Q: The target is acylphosphatase from Jeotgalibaca: MKKKMIVVKGRVQGVGFRYVTKQLADELEIKGTVANQDDGSVYIEAQGSDEQMERFITKLKNNPTPFSKVETIDITDSEKLDNFISFKITN

The starting minibinder is: SEDDKYPVSREGLVKFMRRIKVPEKMIEKLGNALKRKLKRAKSKKEARRIFRKALKLVRAAKKIIDMAEAKGDDLLDELADSVEEVIESL

Co-folded model of the target and the binder:
């Protein structure tokens, strides 16, 4: 199990993306955080099983609200695990 | 269906938005966006399709508003702009 650091670019702020991301994470038992970035992107840190993580990322790619348009997703793995006990919106 | 109760018009969407308690701040903006879009419809069938999609978009927006309110967040202005743009593009 690895922490994934995910940067989502496109029309992803002000469109309910963070709230639907939290809903998806809770459904898939993904722990971590989601936050708006100053450059208009959304930053996600996520931990969970490989199977659930694949489902999570796939759903994010496919425009999880009718108002979002995901243009790119950049994923970086970390060997370090964090003490996430839930999935939270931090900004 | 319940959606068939509402006339295919700005007034129909406004009535629907009030029934499901969309914030008043959004109602005039989204109603006006629908009115502009319906003016360009080339048939009654196209107007009905646009209206049904607008109803779905408003429902999706209300769900997002409720989730944001449950967390004490206010994203109303940004979401209103986004929904308006999508209605205009139907």
């Amino acid at each position: 199990m690895k922490k994934k650091m995910i940067v989502v670019k496109g029309r992803v702020q002000g469109v309910g993306f963070r709230y639907v991301t939290k809903q998806l994470a809770d459904e898939l038992e993904i722990k971590g955080t989601v936050a708006n970035q100053d450059d208009g992107s959304v930053y996600i840190e996520a931990q969970g099983s490989d199977e659930q993580m694949e489902r999570f990322i796939t759903k994010l790619k496919n425009n999880p609200t009718p108002f979002s348009k995901v243009e790119t997703i950049d994923i970086t793995d970390s060997e370090k695990l964090d003490n996430f006990i839930s999935f939270k919106i931090t900004n | 269906s319940e959606d068939d109760k509402y006339p295919v018009s700005r007034e129909g969407l406004v009535k629907f938005m009030r029934r499901i308690k969309v914030p008043e701040k959004m109602i005039e903006k989204l109603g006006n966006a629908l009115k502009r879009k319906l003016k360009r419809a080339k048939s009654k069938k196209e107007a009905r399709r646009i209206f049904r999609k607008a109803l779905k978009l408003v429902r999706a927006a209300k769900k997002i508003i409720d989730m944001a309110e449950a967390k004490g967040d206010d994203l109303l202005d940004e979401l209103a702009d986004s929904v308006e743009e999508v209605i205009e593009s139907l």

A: Every structure and outcome discussed here is computed, and none is measured.

Q: Does the binder change Glu78→Tyr/Glu85→Gln weaken binding?

A: Yes, it is predicted to weaken it greatly. In the starting binder's helix 4, Glu78 rests against target Gly14 and Glu85 forms a salt bridge with target Arg11. Losing that charge pair may matter, but the mutant cannot be placed reliably on the target, so the cause is uncertain. The starting design remains the current lead.

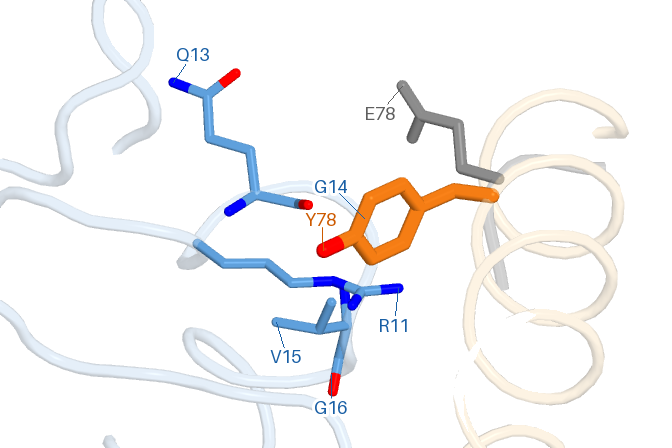
Glu78→Tyr laid onto the earlier pose near target Arg11 and Gly14, with the old side chain gray, the new one orange and target residues blue. Throughout, dashed lines are the polar contacts of just the one model drawn; the text follows the consensus of the predictions, so the two can differ.

Q: What happens to binding when the binder carries Lys63→Arg/Ser82→Ala?

A: Predicted binding improves, and this becomes the current lead. In helix 3, Lys63 grazes target Gln23, while Arg63 has no lasting contact. In helix 4, Ala82 brushes target Arg11, Val15 and Phe67, much as serine does. Binder Lys71 also gains a hydrogen bond to the backbone of target Ile89 and leaves the like-charged target Lys22. Alanine may steady the helix, but neither change can be credited alone.

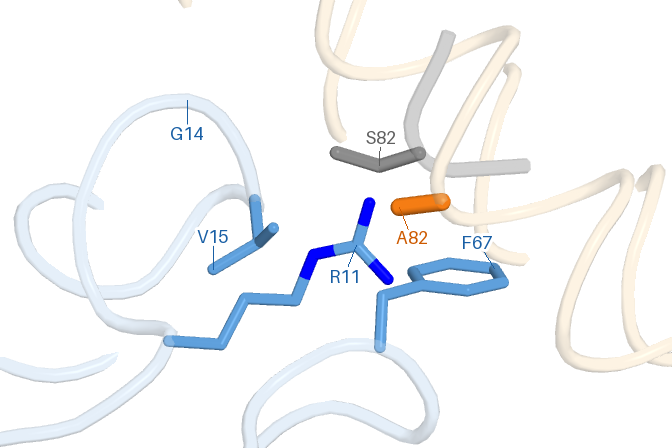
Ser82→Ala beside target Arg11, Gly14, Val15 and Phe67.

Q: Does Met67→Lys/Glu78→Asp help, hurt or make no difference?

A: It hurts predicted binding and is dropped. Met67 in helix 3 lies against target Tyr19, whereas lysine only skims target Gln23. The shorter Asp78 hardly reaches target Gly14, so both positions give up packing.

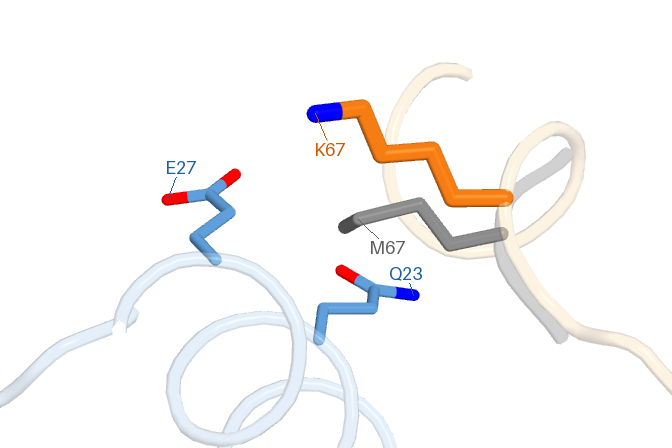
Met67→Lys near target Gln23 and Glu27, with the old binder laid onto the new pose.

Q: With Ile64→Leu/Met67→Phe, is binding increased, decreased or unchanged?

A: Sharply decreased in the prediction, so the current lead stays. Ile64 in helix 3 touches target Gly16, Thr65 and Phe67, and leucine keeps only the last. The binder's new Phe67 still meets target Tyr19, but binder Lys71 loses target Ile89. Isoleucine's shape may fit better, though the added ring could share the blame.

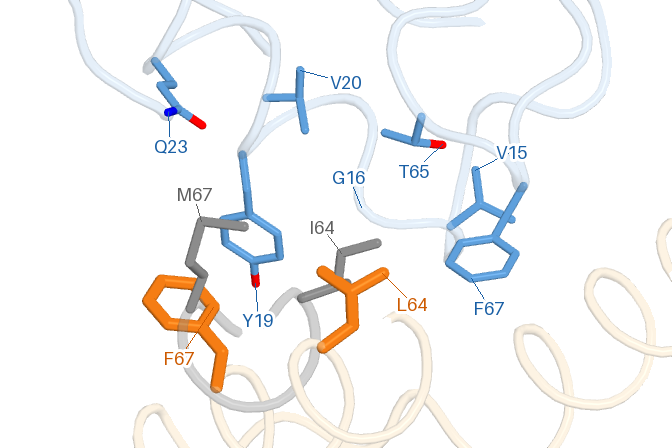
Ile64→Leu/Met67→Phe among target Gly16, Tyr19, Thr65 and Phe67.

Q: Does Lys71→Pro weaken binding?

A: Yes, modelled binding falls steeply, and the change is discarded. Lys71 contacts target Tyr19 and Ile89, while proline holds neither, and binder Asp73 loses its hydrogen bond to that tyrosine. Proline lacks a backbone NH and may distort the end of helix 3.

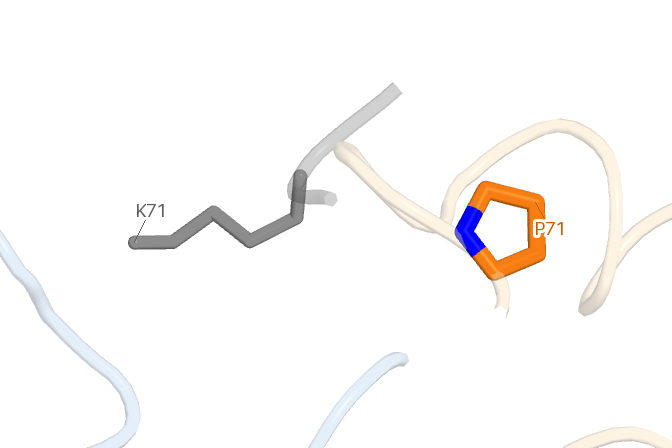
Lys71→Pro, with the old binder laid onto the new pose and no target residue close enough to draw.

Q: What becomes of binding with Asp81→Glu/Ala82→Gly?

A: It is expected to deteriorate badly, so neither change is kept. In helix 4, Asp81 lightly touches target Arg11, and Ala82 brushes target Arg11, Val15 and Phe67. Neither replacement keeps a steady contact, and flexible glycine may loosen the helix.

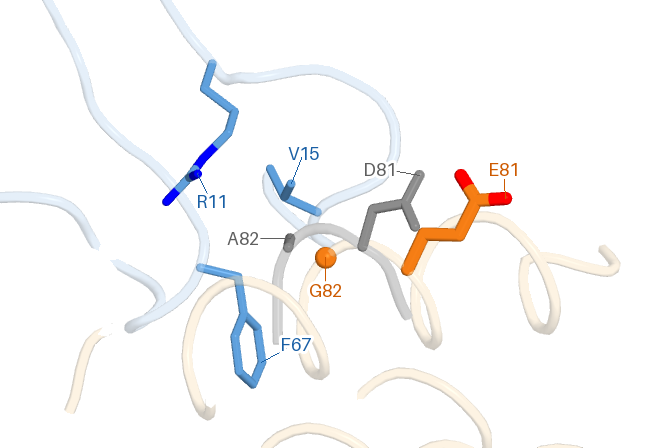
Asp81→Glu/Ala82→Gly near target Arg11, Val15 and Phe67.

Q: How does Ala82→Glu rate: helpful, harmful or neutral?

A: Very harmful to predicted binding, so alanine stays. Glutamate turns light touches into packing against target Arg11 and Val15 and adds a salt bridge to that arginine. However, binder Glu78 loses target Gly14, and binder Lys71 loses its hydrogen bond to target Ile89. The larger side chain may push its surroundings out of place.

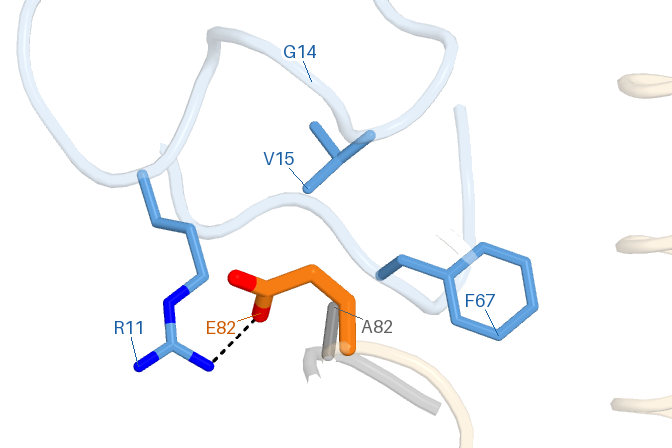
Ala82→Glu beside target Arg11, Gly14, Val15 and Phe67.

Q: Does Ala82→Gly alone leave binding increased, decreased or unchanged?

A: Greatly decreased, as computed, and it is set aside. Of alanine's light contacts, only that with target Phe67 survives. With both glycine and glutamate faring poorly, this position seems to suit a small, helix-favoring side chain.

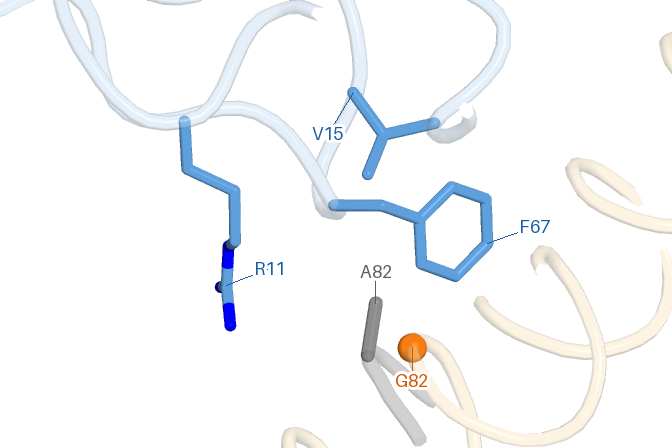
Ala82→Gly near target Arg11, Val15 and Phe67.

Q: Does Ile27→Thr weaken binding?

A: No, predicted binding looks about the same, and the current lead keeps isoleucine. Neither side chain at this helix 2 position makes steady contact with the target, which probably explains the tolerance.

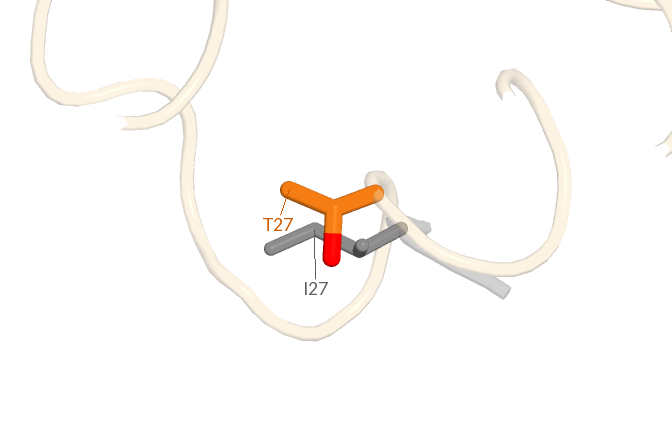
Ile27→Thr, with no target residue close enough to draw.

Q: What happens to binding with Ala60→Glu/Leu79→Val?

A: It is predicted to deteriorate severely, and the mutant is dropped. Leu79 in helix 4 sits against target Val15 and Phe67, which the shorter valine no longer holds. Glu60 in helix 3 keeps alanine's contacts with target Pro66 and Phe67, but puts a charge on a nonpolar surface. Either could be costly.

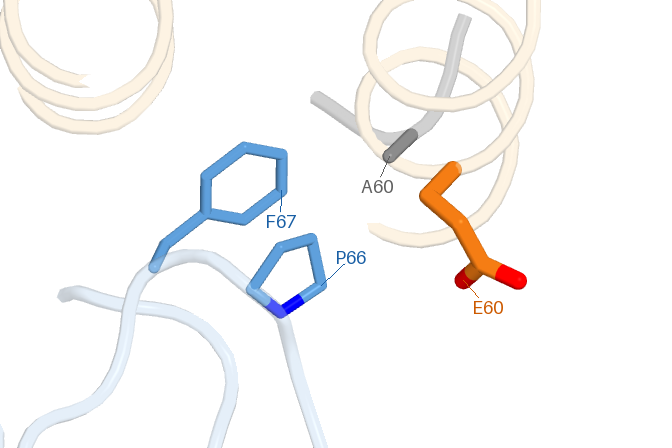
Ala60→Glu against target Pro66 and Phe67.

Q: Is Lys71→Arg/Leu75→Phe helpful, harmful or neutral?

A: Helpful in the prediction, making it the current lead. Arg71 still packs against target Tyr19 and Ile89, though it lacks lysine's hydrogen bond and lies near the like-charged target Arg18. In the binder's loop, Phe75 keeps leucine's contact with target Tyr19 and adds target Gly14. Binder Ile64 also reaches that tyrosine, and binder Ala82 settles against target Arg11. Broader packing may explain the gain, which belongs to the pair.

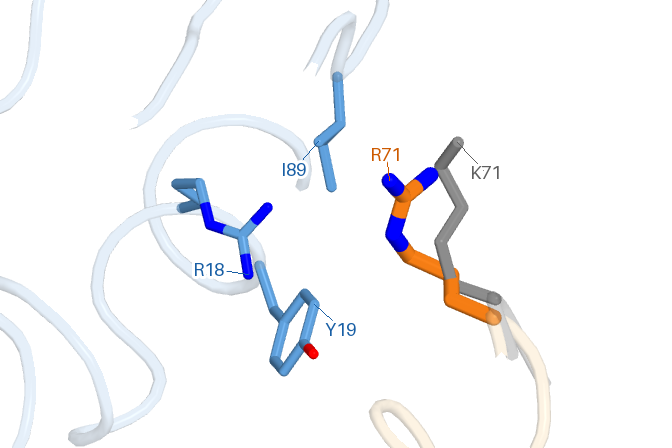
Lys71→Arg near target Arg18, Tyr19 and Ile89.

Q: How would you classify binding after Asp73→Glu: increased, decreased or unchanged?

A: Increased, as modelled, and this is now the current lead. Both versions of this loop residue form a salt bridge with target Arg18 and a hydrogen bond with target Tyr19. Glutamate also packs against the tyrosine, so its extra methylene seems to add contact without sacrificing either polar link.

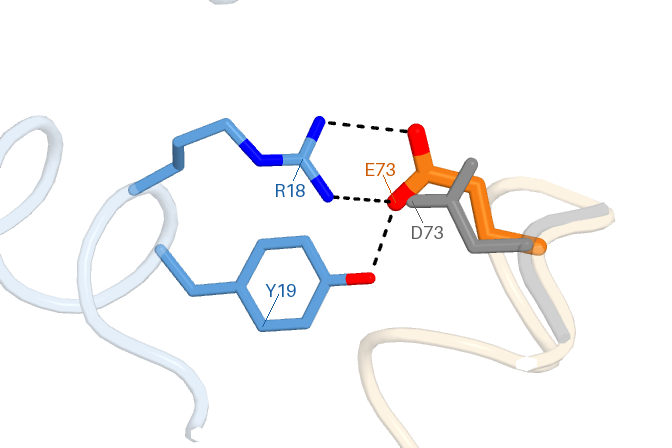
Asp73→Glu beside target Arg18 and Tyr19.

Q: Does Ala68→Gly/Val83→Leu weaken binding?

A: Yes, the predicted loss is large, and neither change is kept. Ala68 in helix 3 presses on target Tyr19, which glycine scarcely reaches. Leu83 in helix 4 meets target Phe67 as valine does, but binder Glu85 loses a salt bridge with target Lys69. The missing methyl or the bulkier leucine may unsettle the fit.

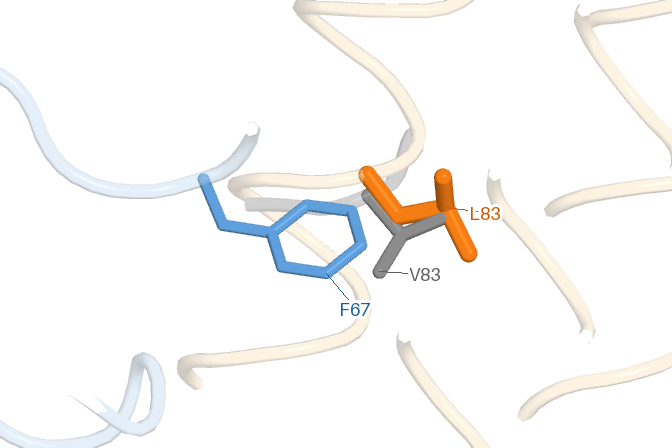
Val83→Leu against target Phe67.

Q: How does binding respond to Leu79→Phe/Glu85→Gln?

A: It is expected to worsen greatly, so the current lead stands. Phe79 adds target Val15 to leucine's contact with target Phe67. But Gln85 trades salt bridges with target Arg11 and Lys69 for a hydrogen bond to that arginine, and binder Glu73 loses its bridge to target Arg18. Lost charge pairing is a plausible cause, though the ring may contribute.

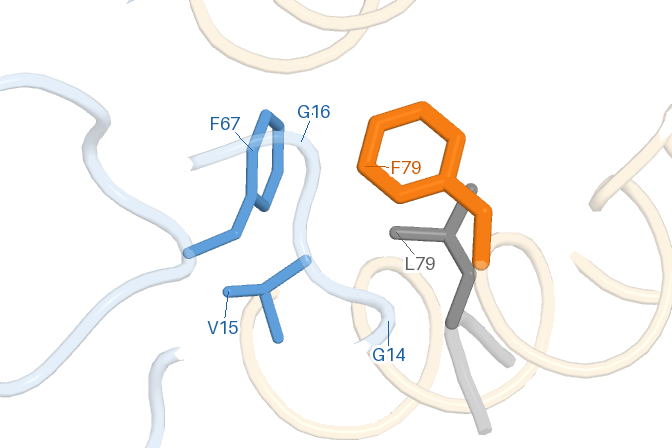
Leu79→Phe near target Gly14, Val15, Gly16 and Phe67.

Q: Does Met67→Lys/Ala80→Val help, hurt or do neither?

A: It hurts predicted binding badly and is discarded. Lys67 touches target Tyr19 as methionine does, though binder Glu73 stops packing there. Position 80 in helix 4 has no steady target contact either way. These small shifts do not explain so large a loss.

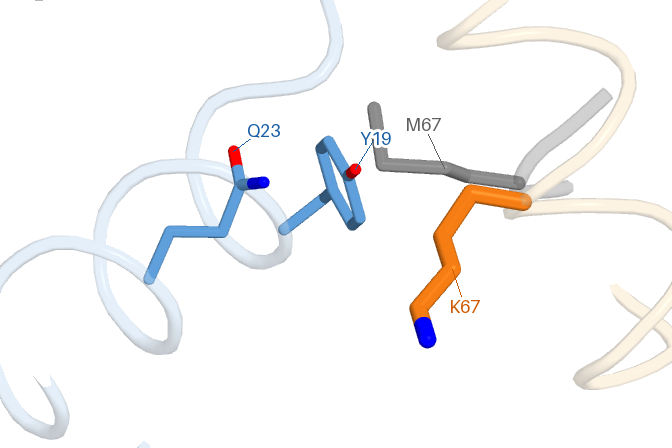
Met67→Lys near target Tyr19 and Gln23.

Q: Is binding increased, decreased or unchanged by Ala47→Arg/Ala60→Glu?

A: Greatly decreased in the prediction, so the mutant is dropped. Position 47 in helix 3 stays off the interface. Ala60 touches target Phe67, and glutamate adds target Pro66, while binder Ile64 and Arg71 both lose target Tyr19. Charge on this nonpolar patch is again suspect, but Glu60 never appears alone.

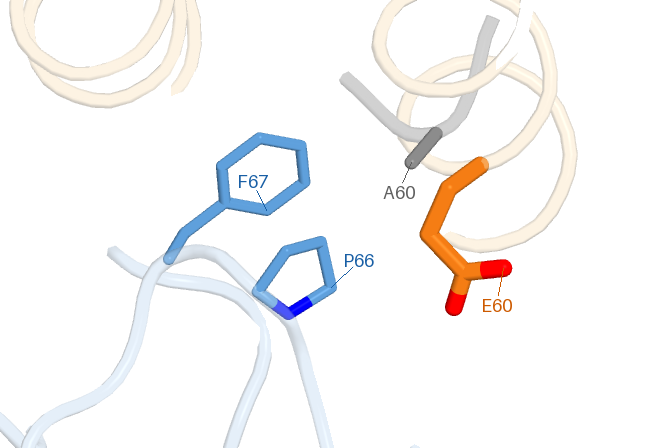
Ala60→Glu beside target Pro66 and Phe67.

Q: Which design is best overall?

A: The one carrying Lys63→Arg/Lys71→Arg/Asp73→Glu/Leu75→Phe/Ser82→Ala, which has a confidently modelled interface and is predicted to bind far better than the start: SEDDKYPVSREGLVKFMRRIKVPEKMIEKLGNALKRKLKRAKSKKEARRIFRKALKLVRAAKRIIDMAEARGEDFLDELADAVEEVIESL

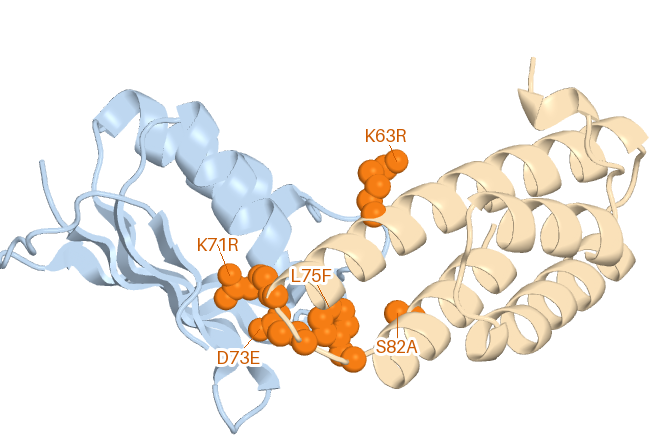
The final complex, with the target pale blue, the binder pale orange and side chains that differ from the start as orange spheres.

Q: What does this target want from a binder?

A: The predictions favor nonpolar cover for two of the target's aromatic residues. Target Phe67 is surrounded by binder Leu57, Ala60, Ala61, Ile64, Leu79, Val83 and Val86. Target Tyr19 is met by binder Ile64, Met67, Ala68, Phe75 and the long side chain of Arg71.

They also favor acids facing the target's basic residues: binder Glu73 for target Arg18, with a hydrogen bond to target Tyr19, and binder Glu85 for target Arg11 and Lys69. Binder position 82 does best with alanine among the residues tried.

The clearest things to avoid in the binder are proline at 71 and glycine or glutamate at 82, where even a new salt bridge does not pay. Paired changes also argue, less firmly, against charge at 60 or 67, smaller side chains at 68 or 79, and removing the charge at 85.